The target is a TF-B3 domain-containing protein from Gossypium.

Target sequence: MTEKFKVVLDQIKKEKLRFHHSGGALPTVSSDLPVRDENGRSWKFNCKSEGGNFFSLSGTEWRSFAKSKVNPMVTLYWEEDEHVYTIRVRNF

Starting nanobody, numbered sequentially rather than by an antibody scheme: QVQLVESGGGSVQAGGSLRLSCAASGSTISNYDMAWFRQAPGKGREGVAVIVDDPYYVDAVKGRFTISQDNAKNTLYLQMNSLKPEDTAMYYCAAEDKNSLDYYSGPNGGFRYWGQGTQVTVSS

Predicted complex (target, then binder):
């Protein structure tokens, strides 16, 4: 699996996370990015290309995912074998 | 397995500065998530700062502490400015393999490897 980002979410990032990734584009033909968490739940995060290899995650499901933890450290992965994005959380 | 040794602790008066170092050996720190924790006497261990895509700091140290990493020297740093008596603690360097498939919200903040710590004492 390939790491796309790893960040700690503050209140601003819980509303909208902007990140840089230069190792190949995330899909941008849809505003919904299907993501599976470590409990097997599927999420649809609003994902947009913002130019210059910058991307954002936002929307109602992003906010719901992010709201429940104080300072969660989150990592987005691409799982090559399963062709799915996965997201993992550690508390810092 | 990575071994971590902290240094640079000491006694300073409030308002002073210290720079902590964490020398790593046995593995390259660029393969790890690196963080600083601290533990004050009679209290639990708490996170201070972590290097991720955007360095993160707990509120108590924002604007005063800076975490940084020199991969060529295999060393993690914590620059501590405007020190306060409440910063008095044993400071620990911690590491977790970036490629670990393990994920958890355990009491160690998800970090498996630890140094033995360096004491920081800030007097009024």
């Amino acid at each position: 699996m390939t790491e796309k980002f790893k960040v700690v979410l503050d209140q601003i990032k819980k509303e909208k996370l902007r990140f840089h990734h230069s190792g190949g584009a995330l899909p941008t033909v849809s505003s919904d990015l299907p993501v599976r968490d470590e409990n097997g739940r599927s999420w649809k995060f609003n994902c947009k290309s913002e130019g210059g290899n910058f991307f954002s995650l936002s929307g109602t499901e992003w906010r719901s995912f992010a709201k429940s933890k104080v300072n969660p450290m989150v990592t987005l992965y691409w799982e090559e074998d399963e062709h799915v994005y996965t997201i993992r959380v550690r508390n810092f | 397995q990575v071994q971590l040794v902290e240094s640079g602790g000491g006694s300073v008066q409030a308002g002073g500065s210290l720079r902590l170092s964490c020398a790593a050996s046995g593995s390259t720190i660029s393969n790890y998530d690196m963080a600083w924790f601290r533990q004050a006497p009679g209290k639990g261990r708490e996170g201070v700062a972590v290097i991720v895509d955007d360095p993160y700091y707990v509120d108590a140290v924002k604007g005063r502490f800076t975490i940084s990493q020199d991969n060529a020297k295999n060393t993690l740093y914590l620059q501590m400015n405007s020190l306060k008596p409440e910063d008095t603690a044993m400071y620990y360097c911690a590491a977790e393999d970036k490629n670990s498939l393990d994920y958890y919200s355990g009491p160690n903040g998800g970090f498996r490897y630890w140094g033995q710590g360096t004491q920081v004492t800030v007097s009024s």

Every structure and outcome here is a computed view of the interface, not a laboratory measurement.

Checked in silico, V50I with D53G looks like a downgrade from the starting design. Originally, binder Val50 rests against target Phe92, while binder Asp53 touches target Lys6 and Val7 and hydrogen-bonds to the Lys6 backbone. The variant has no reliable pose. Glycine removes a negative charge near target Glu3, but lost contacts, a looser CDR2 loop or the bulkier isoleucine may outweigh that relief. The starting design remains the incumbent, the best so far.

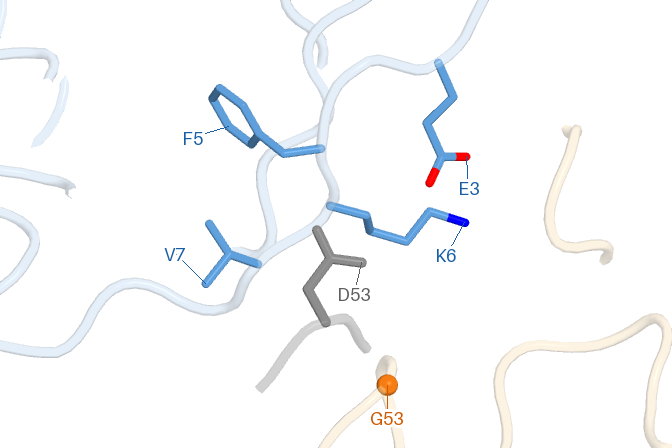
D53G near target Glu3, Lys6 and Val7, with the old side chain gray, the new one orange and target residues blue. In every panel, a dashed line is a polar contact in that particular model; the text counts only contacts that most of the models share.

Adding V52F and S105T should weaken predicted binding. Binder Val52 nestles among target Lys6, Val7 and Met73, whereas binder Ser105 only grazes the target. The variant cannot be placed with confidence. Phenylalanine may be too large for this spot, though the two mutations are not separated.

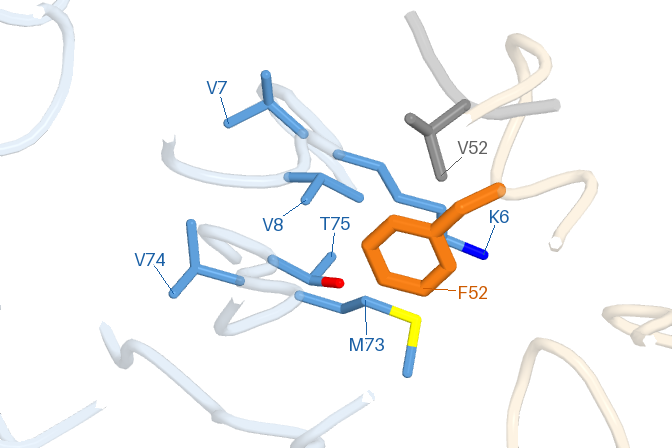
V52F beside target Lys6, Val7 and Met73.

The combination D53T, Y56D and K98L is flagged as probably looser than the incumbent in the prediction. Binder Tyr56 lies against target Val8 and Phe92 and hydrogen-bonds to target Asn71; binder Lys98 makes little contact. No dependable pose emerges. Trading a ring for a charge beside hydrophobic residues is plausibly costly, and replacing binder Asp53 may add to the cost.

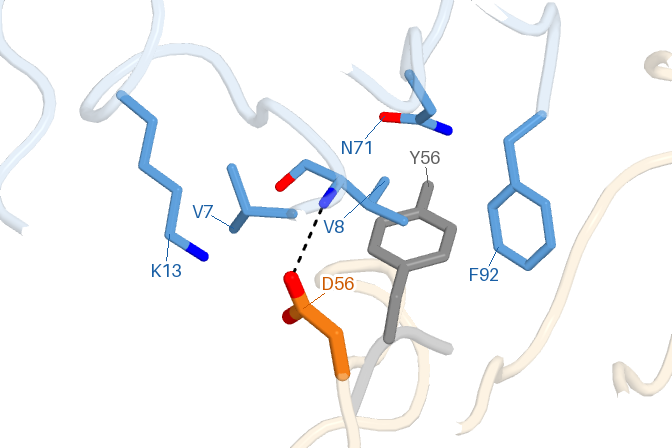
Y56D near target Val8, Asn71 and Phe92.

A computational check of D53W with E96W suggests a downgrade. Binder Asp53 sits against target Lys6, and binder Glu96, in CDR3, against target Arg90. Both acids become bulky rings, and the pose becomes uncertain. Crowding or a poorer match to these positive neighbors could be responsible.

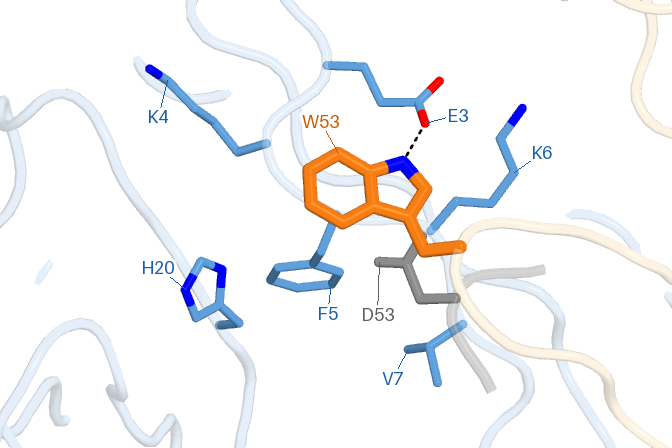
D53W near target Glu3, Lys6 and Val7.

Introducing V52L, D54E and G106D is expected to tighten binding. Binder Leu52 keeps valine's contacts with target Lys6, Val7 and Met73. Binder Glu54, one carbon longer than aspartate, turns a glancing contact with target Lys13 into a salt bridge, while binder Asp106 finds no steady partner. Binder Val58 also takes over from Ala35 against target Phe92. The bridge may help, but its effect is not isolated. All three mutations carry forward.

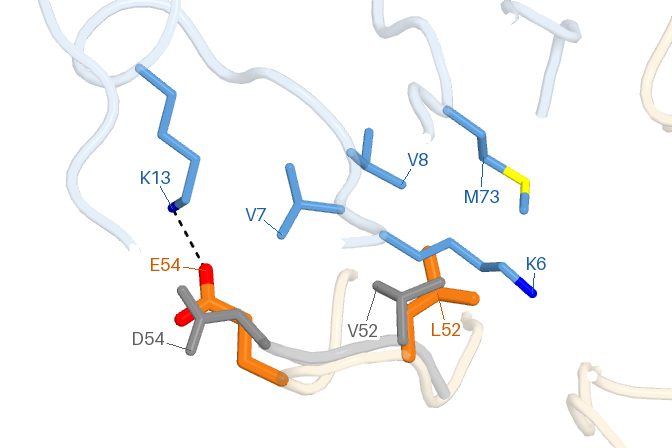
V52L and D54E with target Lys6, Val7, Lys13 and Met73.

Modelling flags L52N, D53P and Y56V as probably far looser than the incumbent. No credible pose remains. In this stretch of binder CDR2, asparagine makes a hydrophobic contact polar, proline restricts a backbone that hydrogen-bonds to target Lys6, and valine offers less surface to target Val8 and Phe92. Any of these could hurt.

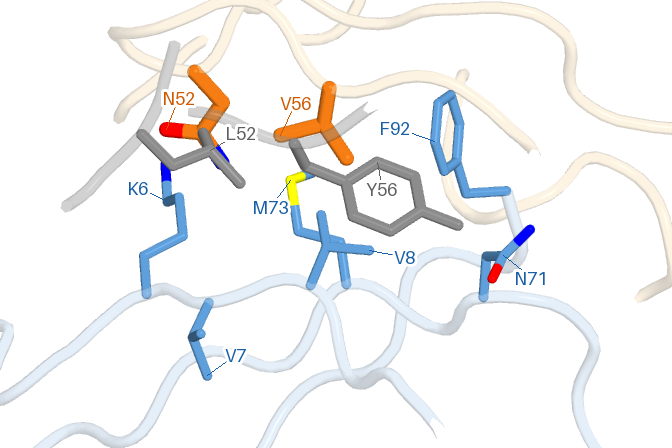
L52N and Y56V near target Val7, Val8, Met73 and Phe92.

Checked in silico, S105N looks like a wash. Binder Ser105 merely brushes target Val89, Arg90 and Asn91, and asparagine makes no lasting contact, so little seems to be at stake here. The incumbent keeps serine.

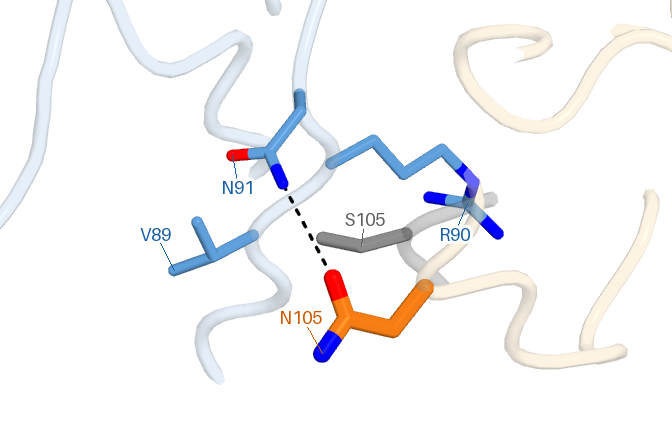
S105N near target Val89, Arg90 and Asn91.

Adding L52Y should make modelled binding much weaker. Binder Leu52 fits against target Lys6, Val7 and Met73, but tyrosine leaves the complex without a trustworthy pose. This single mutation supports the earlier suspicion that an aromatic ring is too big for the site.

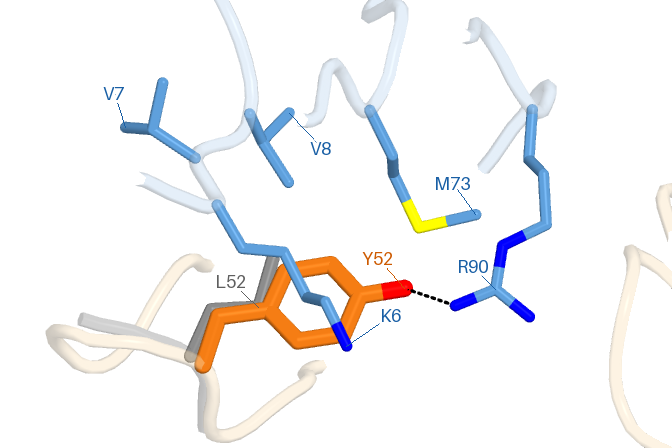
L52Y among target Lys6, Val7 and Met73.

The prediction flags G110D as probably far tighter than the incumbent. Binder Gly110 hardly reaches target Arg90, whereas aspartate hydrogen-bonds to target Asn91. Binder Glu96 also gains a salt bridge with target Arg90, and binder Asn108 a backbone hydrogen bond to target Asn91. Some CDR2 contacts go, as does the repulsion between binder Asp53 and target Glu3. Better anchoring of CDR3 is a likely explanation, and G110D is kept.

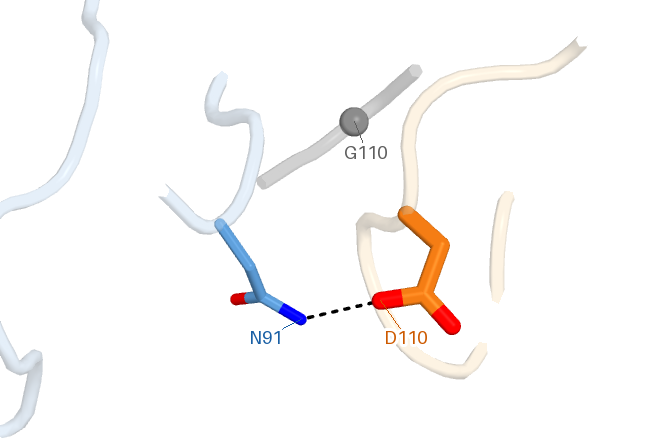
G110D beside target Asn91, with the old binder laid onto the new pose.

On a computational check, D33L, Y56F and V58A look like a major downgrade. At binder position 33, in CDR1, leucine touches target Lys6 and Met73 but cannot keep aspartate's salt bridge to that lysine. Binder Phe56 preserves the ring contacts with target Val8 and Phe92, and binder Ala58 gives up only marginal ones. The lost charge pair is therefore the leading suspect.

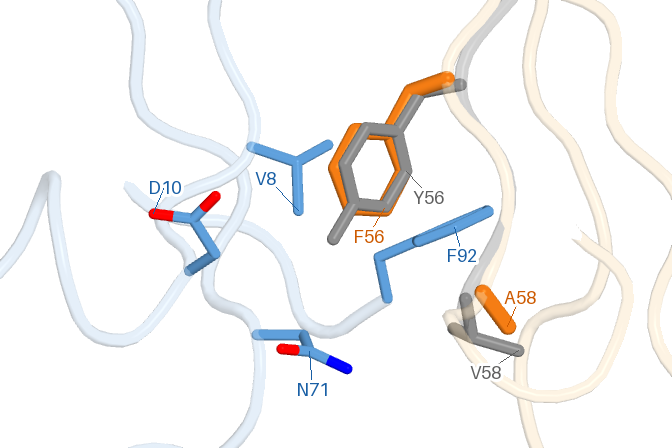
Y56F and V58A near target Val8, Asn71 and Phe92.

Adding G109D and F111G is expected to weaken binding greatly. In the incumbent, binder Gly109 pairs backbone to backbone with target Asn91, and binder Phe111 leans on target Met73 and Arg90. The variant's placement is unreliable. Removing the ring probably leaves a gap and a floppier loop, although the new aspartate may also contribute.

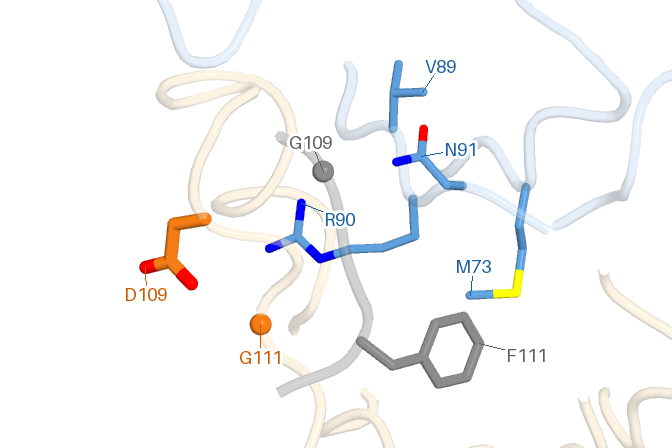
F111G and G109D laid onto the earlier pose, near target Met73, Arg90 and Asn91.

The pair D97P and G109L is flagged by modelling as probably tighter. Binder Leu109 retains the backbone bond with target Asn91 and adds hydrophobic contact with target Val89. Binder Pro97 makes a backbone hydrogen bond to target Arg88, which aspartate there scarcely touched, and binder Asp33 gains a salt bridge to the same arginine. Either mutation could drive the gain, and both join the incumbent.

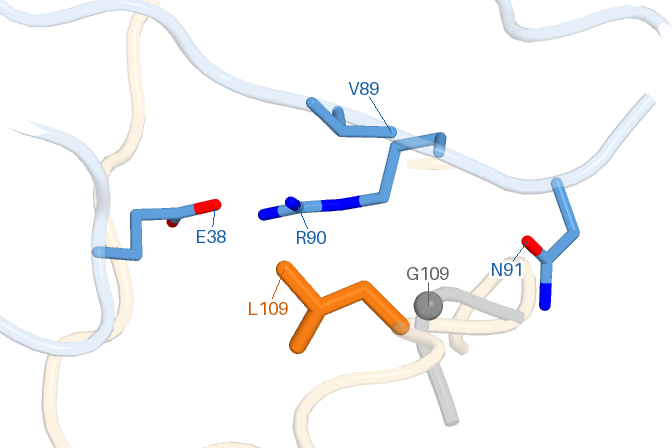
G109L near target Glu38, Val89 and Asn91.

Checked in silico, D33N with F111Y looks like a steep downgrade. Binder Asp33 now bridges target Lys6 and Arg88, charge pairing that neutral asparagine cannot supply. Tyrosine adds a hydroxyl where binder Phe111 meets target Met73 and Arg90, perhaps without room for it. With no convincing pose, neither explanation can be singled out.

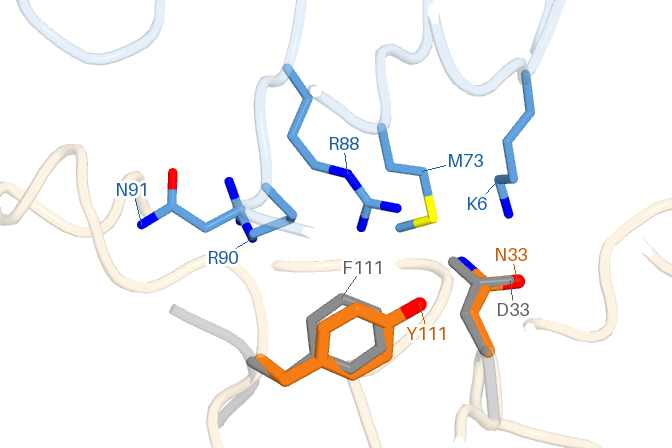
D33N and F111Y laid onto the earlier pose, near target Lys6, Met73, Arg88 and Arg90.

Introducing E96I and K98L should leave predicted binding much weaker. Binder Ile96 loses glutamate's salt bridge and packing with target Arg90, while binder position 98 stays peripheral. The pose shifts, and target Arg88 loses its bonds to binder Asp33 and Pro97. New CDR2 contacts apparently do not compensate, which suggests that the glutamate helps hold the interface in register.

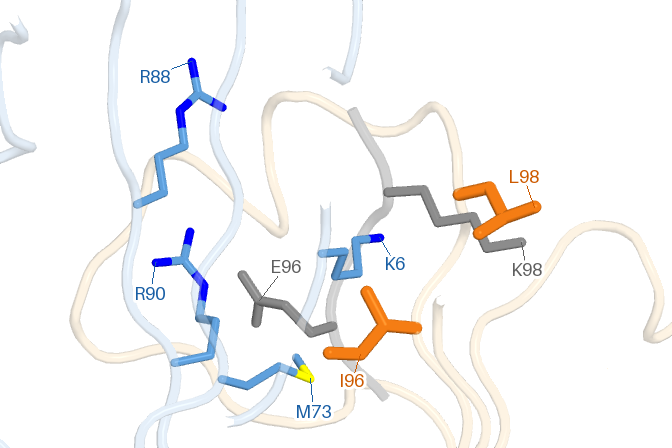
E96I and K98L near target Lys6, Arg88 and Arg90.

The reversion L52V is flagged as probably indistinguishable from the incumbent in predicted binding. Both side chains touch target Lys6, Val7 and Met73, so either aliphatic residue seems adequate. Binder Asp53 regains hydrogen bonds to target Lys6 without evident benefit. Leucine stays.

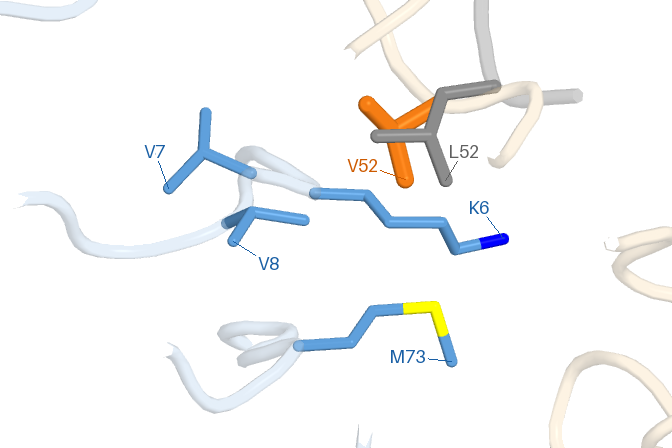
L52V among target Lys6, Val7 and Met73.

A computational check of E96K with L109A points to a large downgrade. Lysine puts a positive charge where binder Glu96 pairs with target Arg90, and alanine trims the binder side chain that reaches target Val89. No reliable pose is found, plausibly because of repulsion, lost packing or both.

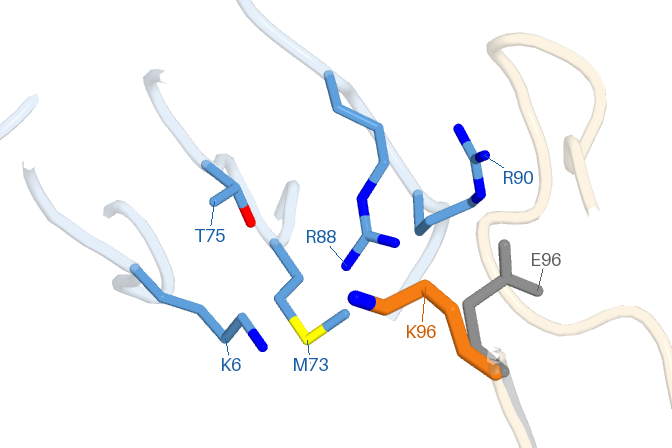
E96K laid onto the earlier pose, near target Lys6, Arg88 and Arg90.

Adding P97L and Y104D is predicted to make binding tighter. Binder Leu97 keeps proline's backbone hydrogen bond to target Arg88. Binder Asp104 pairs its backbone with that of target Glu38, where tyrosine had no stable contact. The loop may settle better, but backbone bonds do not explain why these particular side chains help. Both mutations are kept.

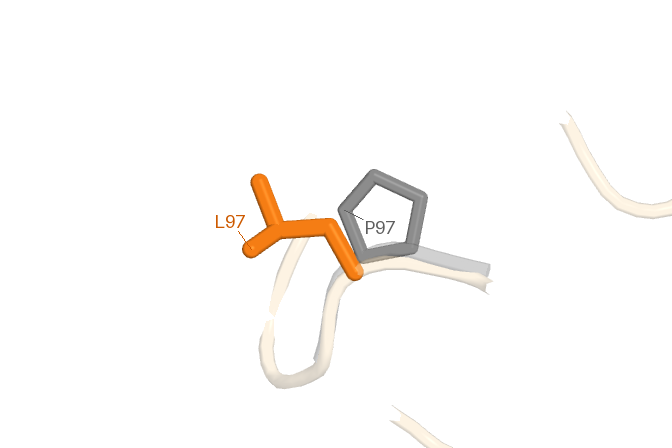
P97L, with no target residue close enough to be drawn.

This last variant is the best overall and is predicted to bind far better than the start. It carries V52L, D54E, D97L, Y104D, G106D, G109L and G110D.

Final sequence: QVQLVESGGGSVQAGGSLRLSCAASGSTISNYDMAWFRQAPGKGREGVAVILDEPYYVDAVKGRFTISQDNAKNTLYLQMNSLKPEDTAMYYCAAELKNSLDYDSDPNLDFRYWGQGTQVTVSS

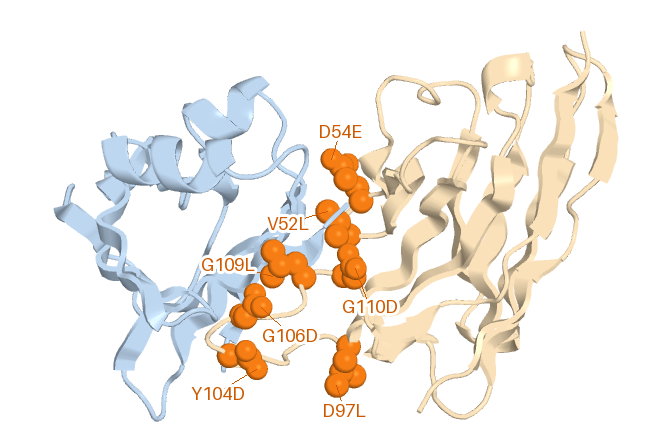
The final complex, with the target pale blue, the binder pale orange and side chains that differ from the start as orange spheres.

Against this target, the predictions favor acids facing its basic strand residues: binder Asp33 for target Lys6 and Arg88, and binder Glu96 for target Arg90. Around these they favor well-fitted hydrophobic groups. On the binder, that means leucine or valine at 52, an aromatic ring at 56 joining Phe37 and Val50 around target Phe92, Leu109 against target Val89, and Phe111 against target Met73 and Arg90.

Binder Asp110, bonded to target Asn91, is the only gain traced to a single mutation. Binder Leu101 and Tyr103 also make broad contact around target Glu38, Glu79 and Thr86, though no variant tests them. Binder positions 97 and 104 bond through the backbone, so their side-chain needs are less clear.

The predictions argue against aromatic bulk at binder position 52. They also disfavor variants that remove the acids at 33 or 96, strip the ring from 56, or replace binder Asp53 or Phe111, although those changes are only ever seen alongside others.